# Side-chain swaps in a nanobody directed at FimB

The nanobody covers a surface of the type 1 fimbriae regulatory protein FimB where helices, loops and strands meet, mixing aliphatic and charged side chains. All structures and binding outcomes here are computed predictions, and none has been measured.

Target sequence: MKNKADNKKRNFLTHSEIESLLKAANTGPHAARNYCLTLLCFIHGFRASEICRLRISDIDLKAKCIYIHRLKKGFSTTHPLLNKEVQALKNWLSIRTSYPHAESEWVFLSRKGNPLSRQQFYHIISTSGGNAGLSLEIHPHMLRHSCGFALANMGIDTRLIQDYLGHRNIRHTVWYTASNAGRFYGIWDRARGRQRHAVL

Starting nanobody: QVQLQESGGGLVQPGGSLRLSCAASGFTFSNYAMYWVRQAPEKGLEWVSTIYQNVGLKYYKDSVKGRFTVSRDNAKNTLYLQMNSLKPEDAAQYYCAARKLRSPDSRLYRGQGTQVTVSS

Predicted structure:
């Protein structure tokens, strides 16, 4: 029997692993879809159910923003889009016009033109992880965790991460911040008045 | 309340052209994606075209692509469908429809329609 302890794995991806995953997703007959899907899921911390229900009407490419409808009692918010995401969306939406049922409101379609299912998204991410040579078994919720971890690693305030991810319960957000010793770097160097100096 | 009124239908010979208009009122026009749909006597409702100004894209049913052009004028609250090279199979009641952008509401509001007849 395979020992699960030998497969101990992080519940998030590093920056280099995210880049490898995105590169792998950008291959094959659905490259534009899979790349866009993976990128949006990471940057905005979508749950699988949320991104599979993303509508074309939720996006504004001129204003460079995206409406995130959070499920499971989450708090819905509007996020800015990165330039990289605007380009990925333009590319995917252009190619999407050749999919069956392109008149559908759903941003992400299967090969047959149905709204992309959670299972299909799981398969896309798992396959991309395998093709990227990642040792972790990758599934969609890890991208949302990776979003939270990356923000925490950049020193973003816990409350802001909570709001960005639409958490109603701060306990999930605290895990990201509690796991990041980097947030304590320089804590004794804080400025007092008009001067910064080390307290100790 | 959402109000949509189509106009510009009529009788045209095969190969001819028509321009349909849809006047919108009772809502903020720029907050809606706009659609054209049609219904022939023996068929259900058939999607024809969509204009999503929020992403700057237009979508067309394959059978009308290259012949029909959807456009909108937000200052006049009007949706247009330019139909060129009309064929007998394009004869139908044409409806405009609207769906609110960036909203959980997925309801598609539809007008009363305008008749397009193609015969020699």
């Amino acid at each position: 029997m395979k020992n699960k302890a030998d497969n101990k794995k992080r519940n998030f991806l590093t920056h280099s692993e995210i880049e490898s995953l995105l590169k792998a997703a950008n291959t094959g007959p659905h490259a534009a879809r899979n790349y866009c899907l993976t990128l949006l899921c990471f940057i905005h911390g979508f749950r699988a159910s949320e991104i599979c229900r993303l509508r074309i009407s939720d996006i504004d490419l001129k204003a460079k923003c995206i409406y995130i409808h959070r499920l499971k009692k989450g708090f819905s918010t509007t996020h800015p889009l990165l330039n990289k995401e605007v380009q990925a969306l333009k590319n995917w939406l252009s190619i999407r016009t050749s999919y069956p049922h392109a008149e559908s409101e759903w941003v992400f379609l299967s090969r047959k033109g149905n709204p992309l299912s959670r299972q299909q998204f799981y398969h896309i991410i798992s396959t991309s992880g395998g093709n990227a040579g990642l040792s972790l078994e990758i599934h969609p919720h890890m991208l949302r965790h990776s979003c939270g971890f990356a923000l925490a690693n950049m020193g973003i305030d816990t409350r802001l991460i909570q709001d960005y991810l639409g958490h109603r319960n701060i306990r999930h957000t605290v895990w990201y911040t509690a796991s990041n010793a980097g947030r304590f770097y320089g804590i004794w160097d804080r400025a007092r008045g008009r001067q910064r100096h080390a307290v100790l | 309340q959402v109000q949509l009124q189509e106009s510009g239908g009529g009788l045209v010979q095969p190969g001819g052209s028509l321009r349909l208009s849809c006047a919108a009122s009772g809502f903020t026009f720029s907050n809606y994606a706009m659609y054209w749909v049609r219904q022939a006597p023996e068929k259900g409702l058939e999607w024809v075209s969509t204009i999503y100004q929020n992403v700057g894209l237009k979508y067309y049913k394959d059978s009308v692509k290259g012949r029909f052009t959807v456009s909108r004028d937000n200052a006049k609250n009007t949706l247009y469908l330019q139909m060129n090279s009309l064929k007998p199979e394009d004869a139908a009641q044409y409806y405009c429809a609207a769906r609110k952008l960036r909203s959980p509401d997925s309801r598609l509001y539809r007008g009363q329609g305008t008749q397009v007849t193609v015969s020699s």

Numbering runs sequentially along each chain, and residues belong to the binder unless assigned to the target. Each variant is built on and compared with the incumbent, the best design so far.

## 1. N54F+S103Q

With N54F+S103Q, predicted binding is greatly weakened relative to the incumbent. N54 in CDR2 hydrogen-bonds to the backbone of target I56, I59 and L61, while S103 in CDR3 bonds through its backbone to target R55. The variant cannot be placed reliably, and the two swaps' effects cannot be separated.

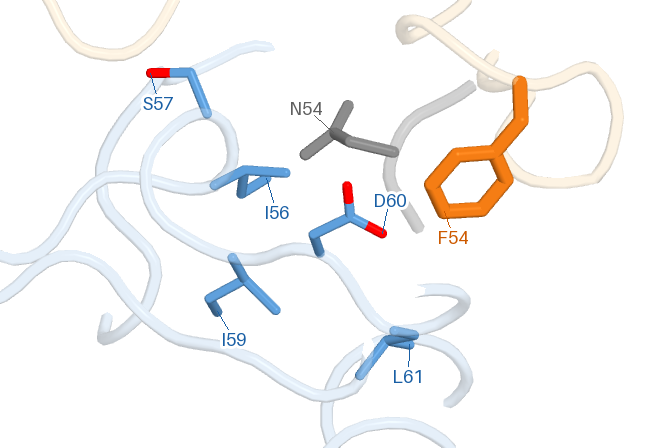
N54F overlaid on the incumbent's pose, with the old side chain gray, the new one orange and target residues, including I56, I59 and L61, blue. These views use one predicted model apiece and draw its polar contacts as dashes; only those that persist from model to model count as bonds in the text.

## 2. N54R

Of the incumbent and the N54R variant, the better predicted binder is the incumbent. No dependable pose emerges. Arginine is probably too long to reproduce asparagine's close hydrogen bonds to the target backbone.

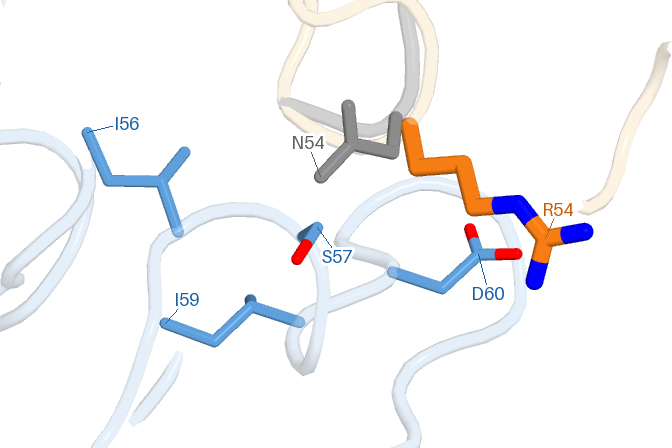
N54R beside target I56, S57, I59 and D60.

## 3. S106R

S106R pushes predicted binding upward. Serine at this CDR3 position only grazes target R55. Arginine packs against it, hydrogen-bonds to target S57 and forms a salt bridge with target E105, gains that apparently outweigh bringing two positive charges together. The swap is carried forward.

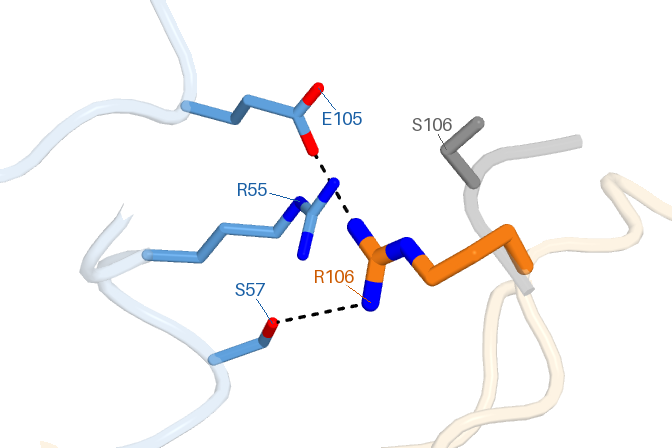
S106R with target R55, S57 and E105.

## 4. L101P

In the L101P variant, the modelled interaction is weakened. Leucine in CDR3 rests against target S57, which proline hardly reaches. Hydrogen bonds also vanish between R102 and target S57, and between N54 and target I56 and I59, suggesting that proline's constrained backbone shifts how both loops sit.

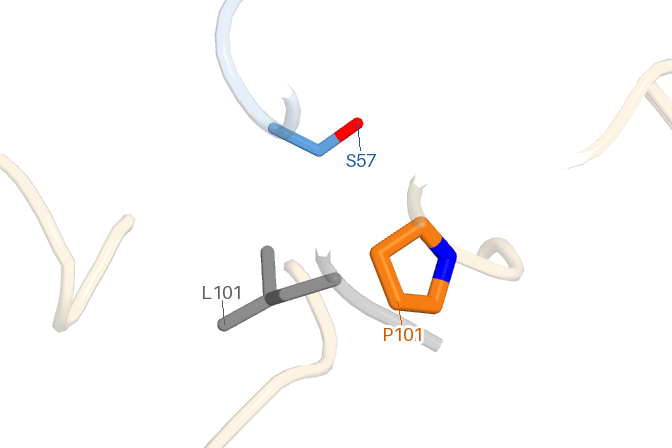
L101P next to target S57.

## 5. N54H+R102K

For N54H+R102K, the prediction is much weaker binding. In the incumbent, R102 in CDR3 forms a salt bridge with target D60, which N54 also touches. Lysine keeps the charge and histidine can still hydrogen-bond, yet the pair yields no trustworthy pose, and neither swap can be blamed alone.

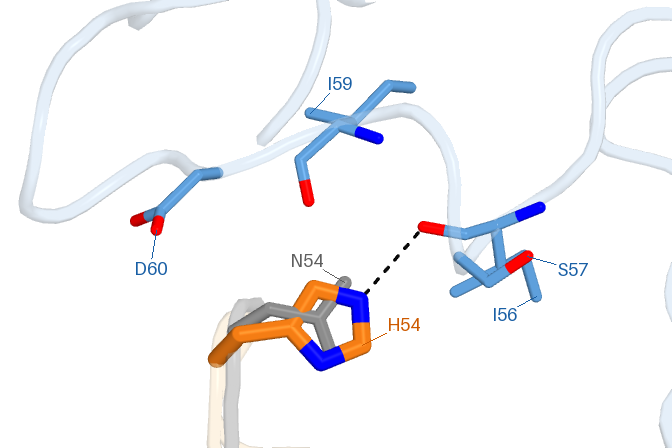
N54H near target I56, S57, I59 and D60.

## 6. N54M

Between N54M and the incumbent, the prediction favors the incumbent. Methionine retains the contact with target D60 and the main-chain bond to target L61, but loses the bonds to target I56 and I59. The missing side-chain amide is the likely cause.

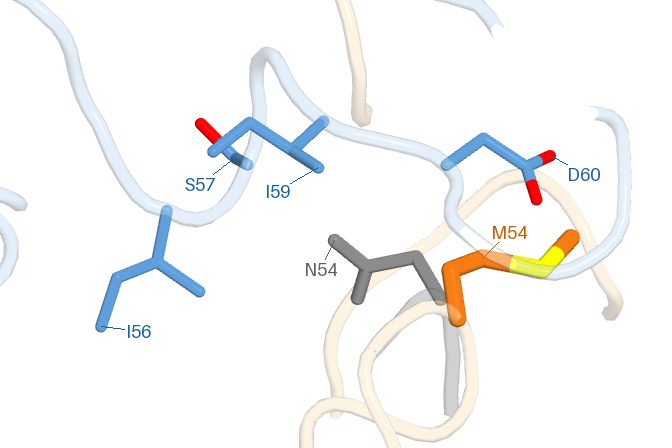
N54M alongside target I56, S57, I59 and D60.

## 7. L57W+Y59T

L57W+Y59T drives expected binding sharply downward. In the incumbent's CDR2, L57 lies against target L93, while Y59 touches target I56, T97 and A102 and hydrogen-bonds to target R96. The variant's placement is uncertain. Tryptophan may crowd the site, threonine may fall short, or both.

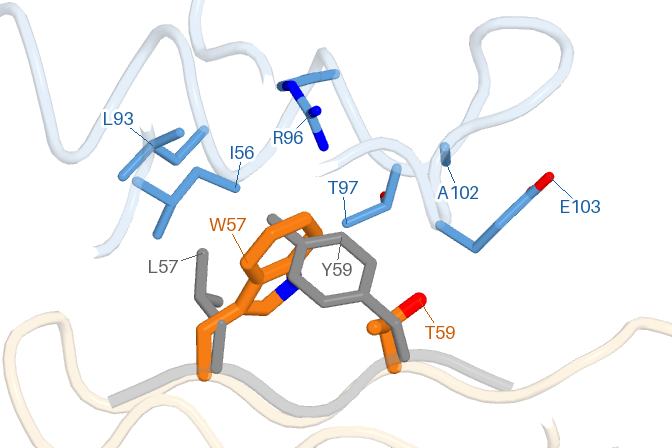
L57W+Y59T with target I56, L93, R96, T97 and A102.

## 8. L57I+R102L

In the L57I+R102L variant, the predicted interaction is strengthened. I57 still meets target L93. L102 keeps the main-chain bond to target S57 and contact with target D58, but exchanges target D60 and Y67 for target I59 and C65. Nonpolar packing may repay the lost salt bridge, although neither swap is isolated. Both are carried forward.

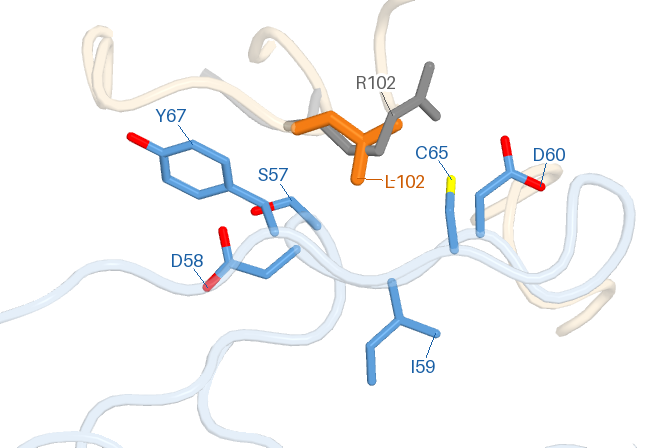
R102L among target S57, D58, I59, D60, C65 and Y67.

## 9. L102I

With L102I, computed binding improves on the incumbent. Isoleucine preserves leucine's contacts and adds one with target D60, while Y59 loses touch with target I56. Branching nearer the backbone may fit this surface better, though such small contact changes explain little. The variant becomes the incumbent.

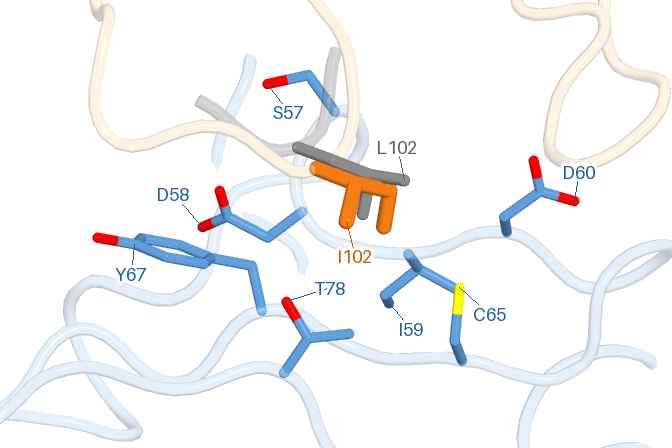
L102I among target S57, D58, I59, D60 and C65.

## 10. N54S

Of N54S and the incumbent, the incumbent is expected to bind better. Serine keeps the hydrogen bonds to target I59 and L61 but loses the one to target I56, which Y59 now touches again. A short hydroxyl group seems to replace the amide only in part.

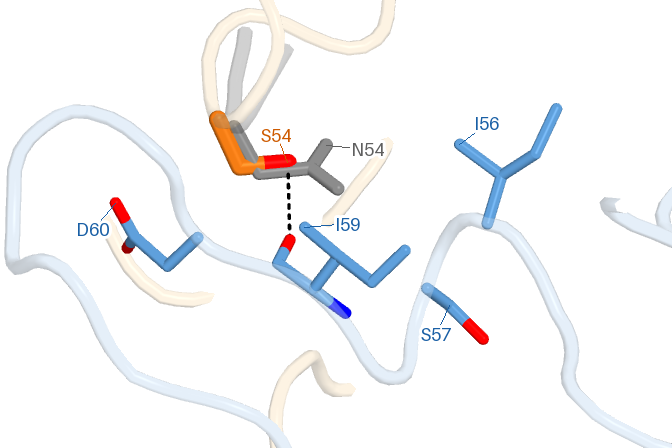
N54S beside target I56, S57, I59 and D60.

## 11. N54E+I102L

N54E+I102L sends predicted binding steeply downward. E54 makes no lasting contact, and V55 loses target I56, I59 and L61, although Y52 and R106 gain contacts. L102 keeps isoleucine's partners, though leucine ranks lower in variant 9. Glutamate plausibly adds to that cost, since its carboxylate cannot donate hydrogen bonds to backbone carbonyls.

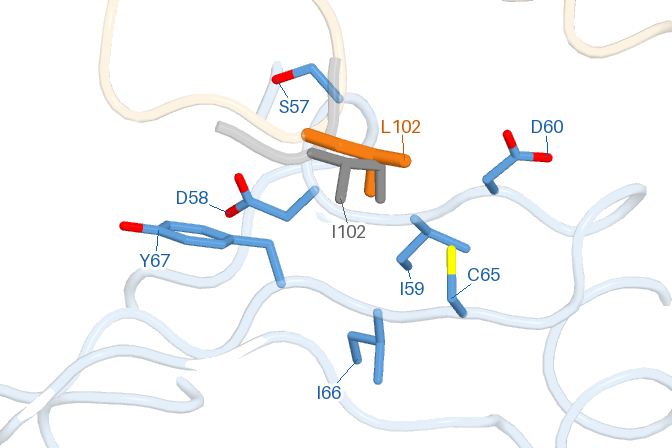
I102L with target S57, D58, I59, D60 and C65.

## 12. Y52M

In the Y52M variant, the computed interaction is weakened. Methionine keeps this CDR2 position's contact with target I56 and adds target L93. Elsewhere, I102 gains target I66 and V55 loses target I59. These contacts do not readily explain the decline, though the rigid aromatic ring may help support the loop.

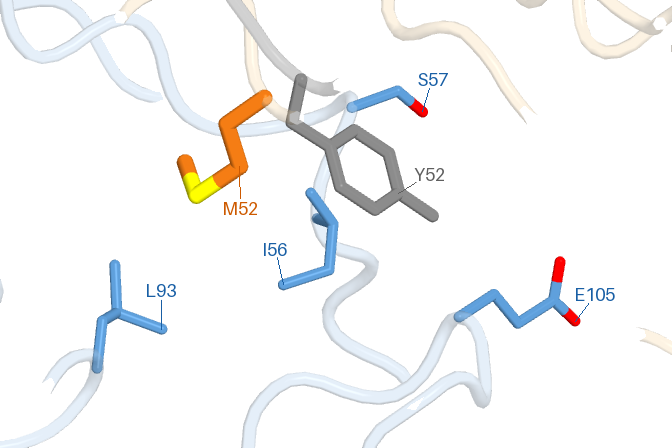
Y52M near target I56, S57, L93 and E105.

## 13. Y59E+R106Q

For Y59E+R106Q, predicted binding is far below the incumbent's. Y59 hydrogen-bonds to target R96 and lies against target A102 and E103, while R106 now forms its salt bridge with target D58. The variant has no reliable pose. Both swaps make the binder more negative near acidic target residues, a possible shared cause.

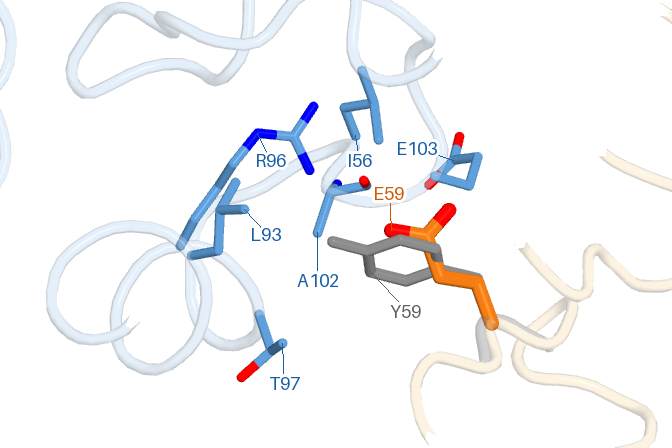
Y59E overlaid on the incumbent's pose, near target R96, A102 and E103.

## 14. I102G+L108D

Between I102G+L108D and the incumbent, the better predicted binder is the incumbent, by a wide margin. Glycine keeps the main-chain bond to target S57 but loses all of isoleucine's packing, and N54 and Y59 shed contacts despite some gains within CDR2. Position 108 in CDR3 has no stable contact before or after. Lost packing is a plausible cause, but an indirect effect of aspartate remains possible.

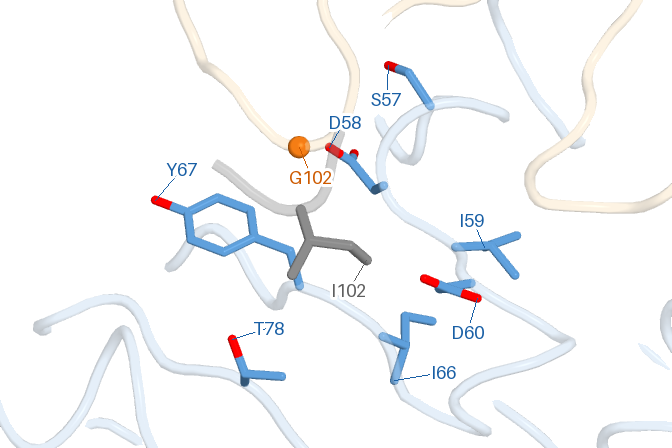
I102G beside target S57, D58, I59 and D60.

## 15. V55Y

V55Y pushes modelled binding strongly downward. Valine in CDR2 nestles among target I56, I59, L61 and L93, whereas the tyrosine variant cannot be positioned with confidence. This aliphatic pocket is probably too small for the ring.

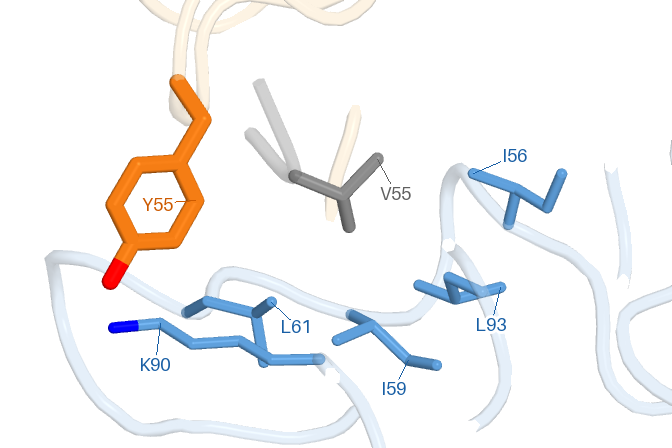
V55Y overlaid on the incumbent's pose, among target I56, I59, L61 and L93.

## 16. N54L

In the N54L variant, the predicted interaction is greatly weakened, and no dependable pose remains. Leucine resembles asparagine in size and branching, but its side chain cannot hydrogen-bond to target I56 and I59. Shape alone therefore appears insufficient.

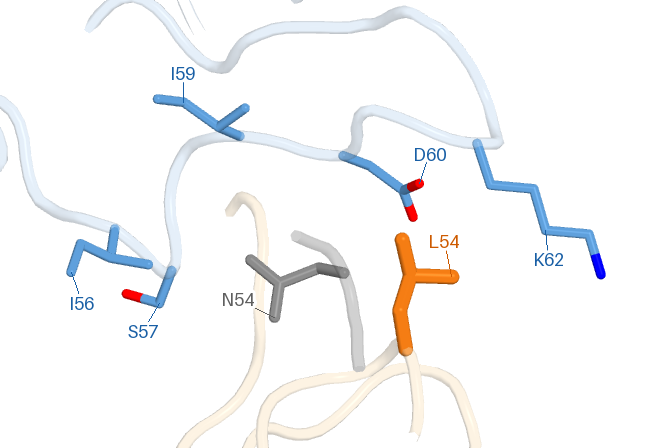
N54L overlaid on the incumbent's pose, near target I56, I59 and D60.

## The resulting design

The best design is variant 9, which carries L57I+R102I+S106R and is predicted to bind far better than the start.

Final sequence: QVQLQESGGGLVQPGGSLRLSCAASGFTFSNYAMYWVRQAPEKGLEWVSTIYQNVGIKYYKDSVKGRFTVSRDNAKNTLYLQMNSLKPEDAAQYYCAARKLISPDRRLYRGQGTQVTVSS

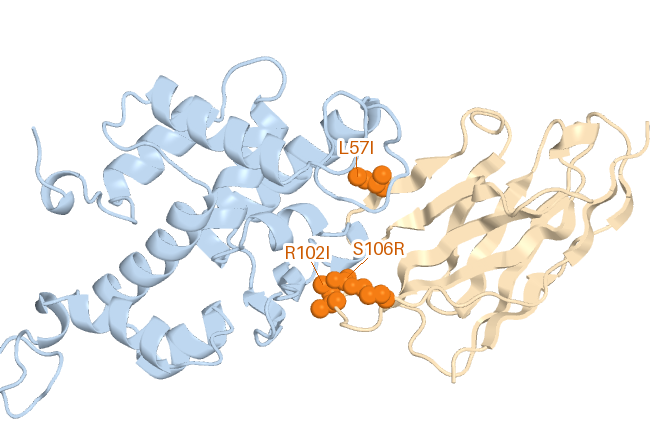
The final complex, with the target pale blue, the binder pale orange and side chains that differ from the start as orange spheres.

## What FimB wants from a binder

The predictions favor an interface carried by CDR2 and CDR3. Position 54 prefers asparagine, whose amide bonds to the target backbone: arginine, methionine, serine and leucine each fare worse alone. Position 55 suits a small aliphatic residue, and tyrosine outranks methionine at 52. An aliphatic residue at 57 and tyrosine at 59 are also favored, although that evidence comes only from paired swaps.

In CDR3, the predictions favor leucine over proline at 101, isoleucine at 102 against target D58, I59, D60 and C65, and arginine at 106 within reach of target D58 or E105. They argue against removing the amide at 54 or adding an aromatic ring at 55 and, less conclusively, against stripping the side chain from 102 or making the binder more negative beside the target's acidic residues.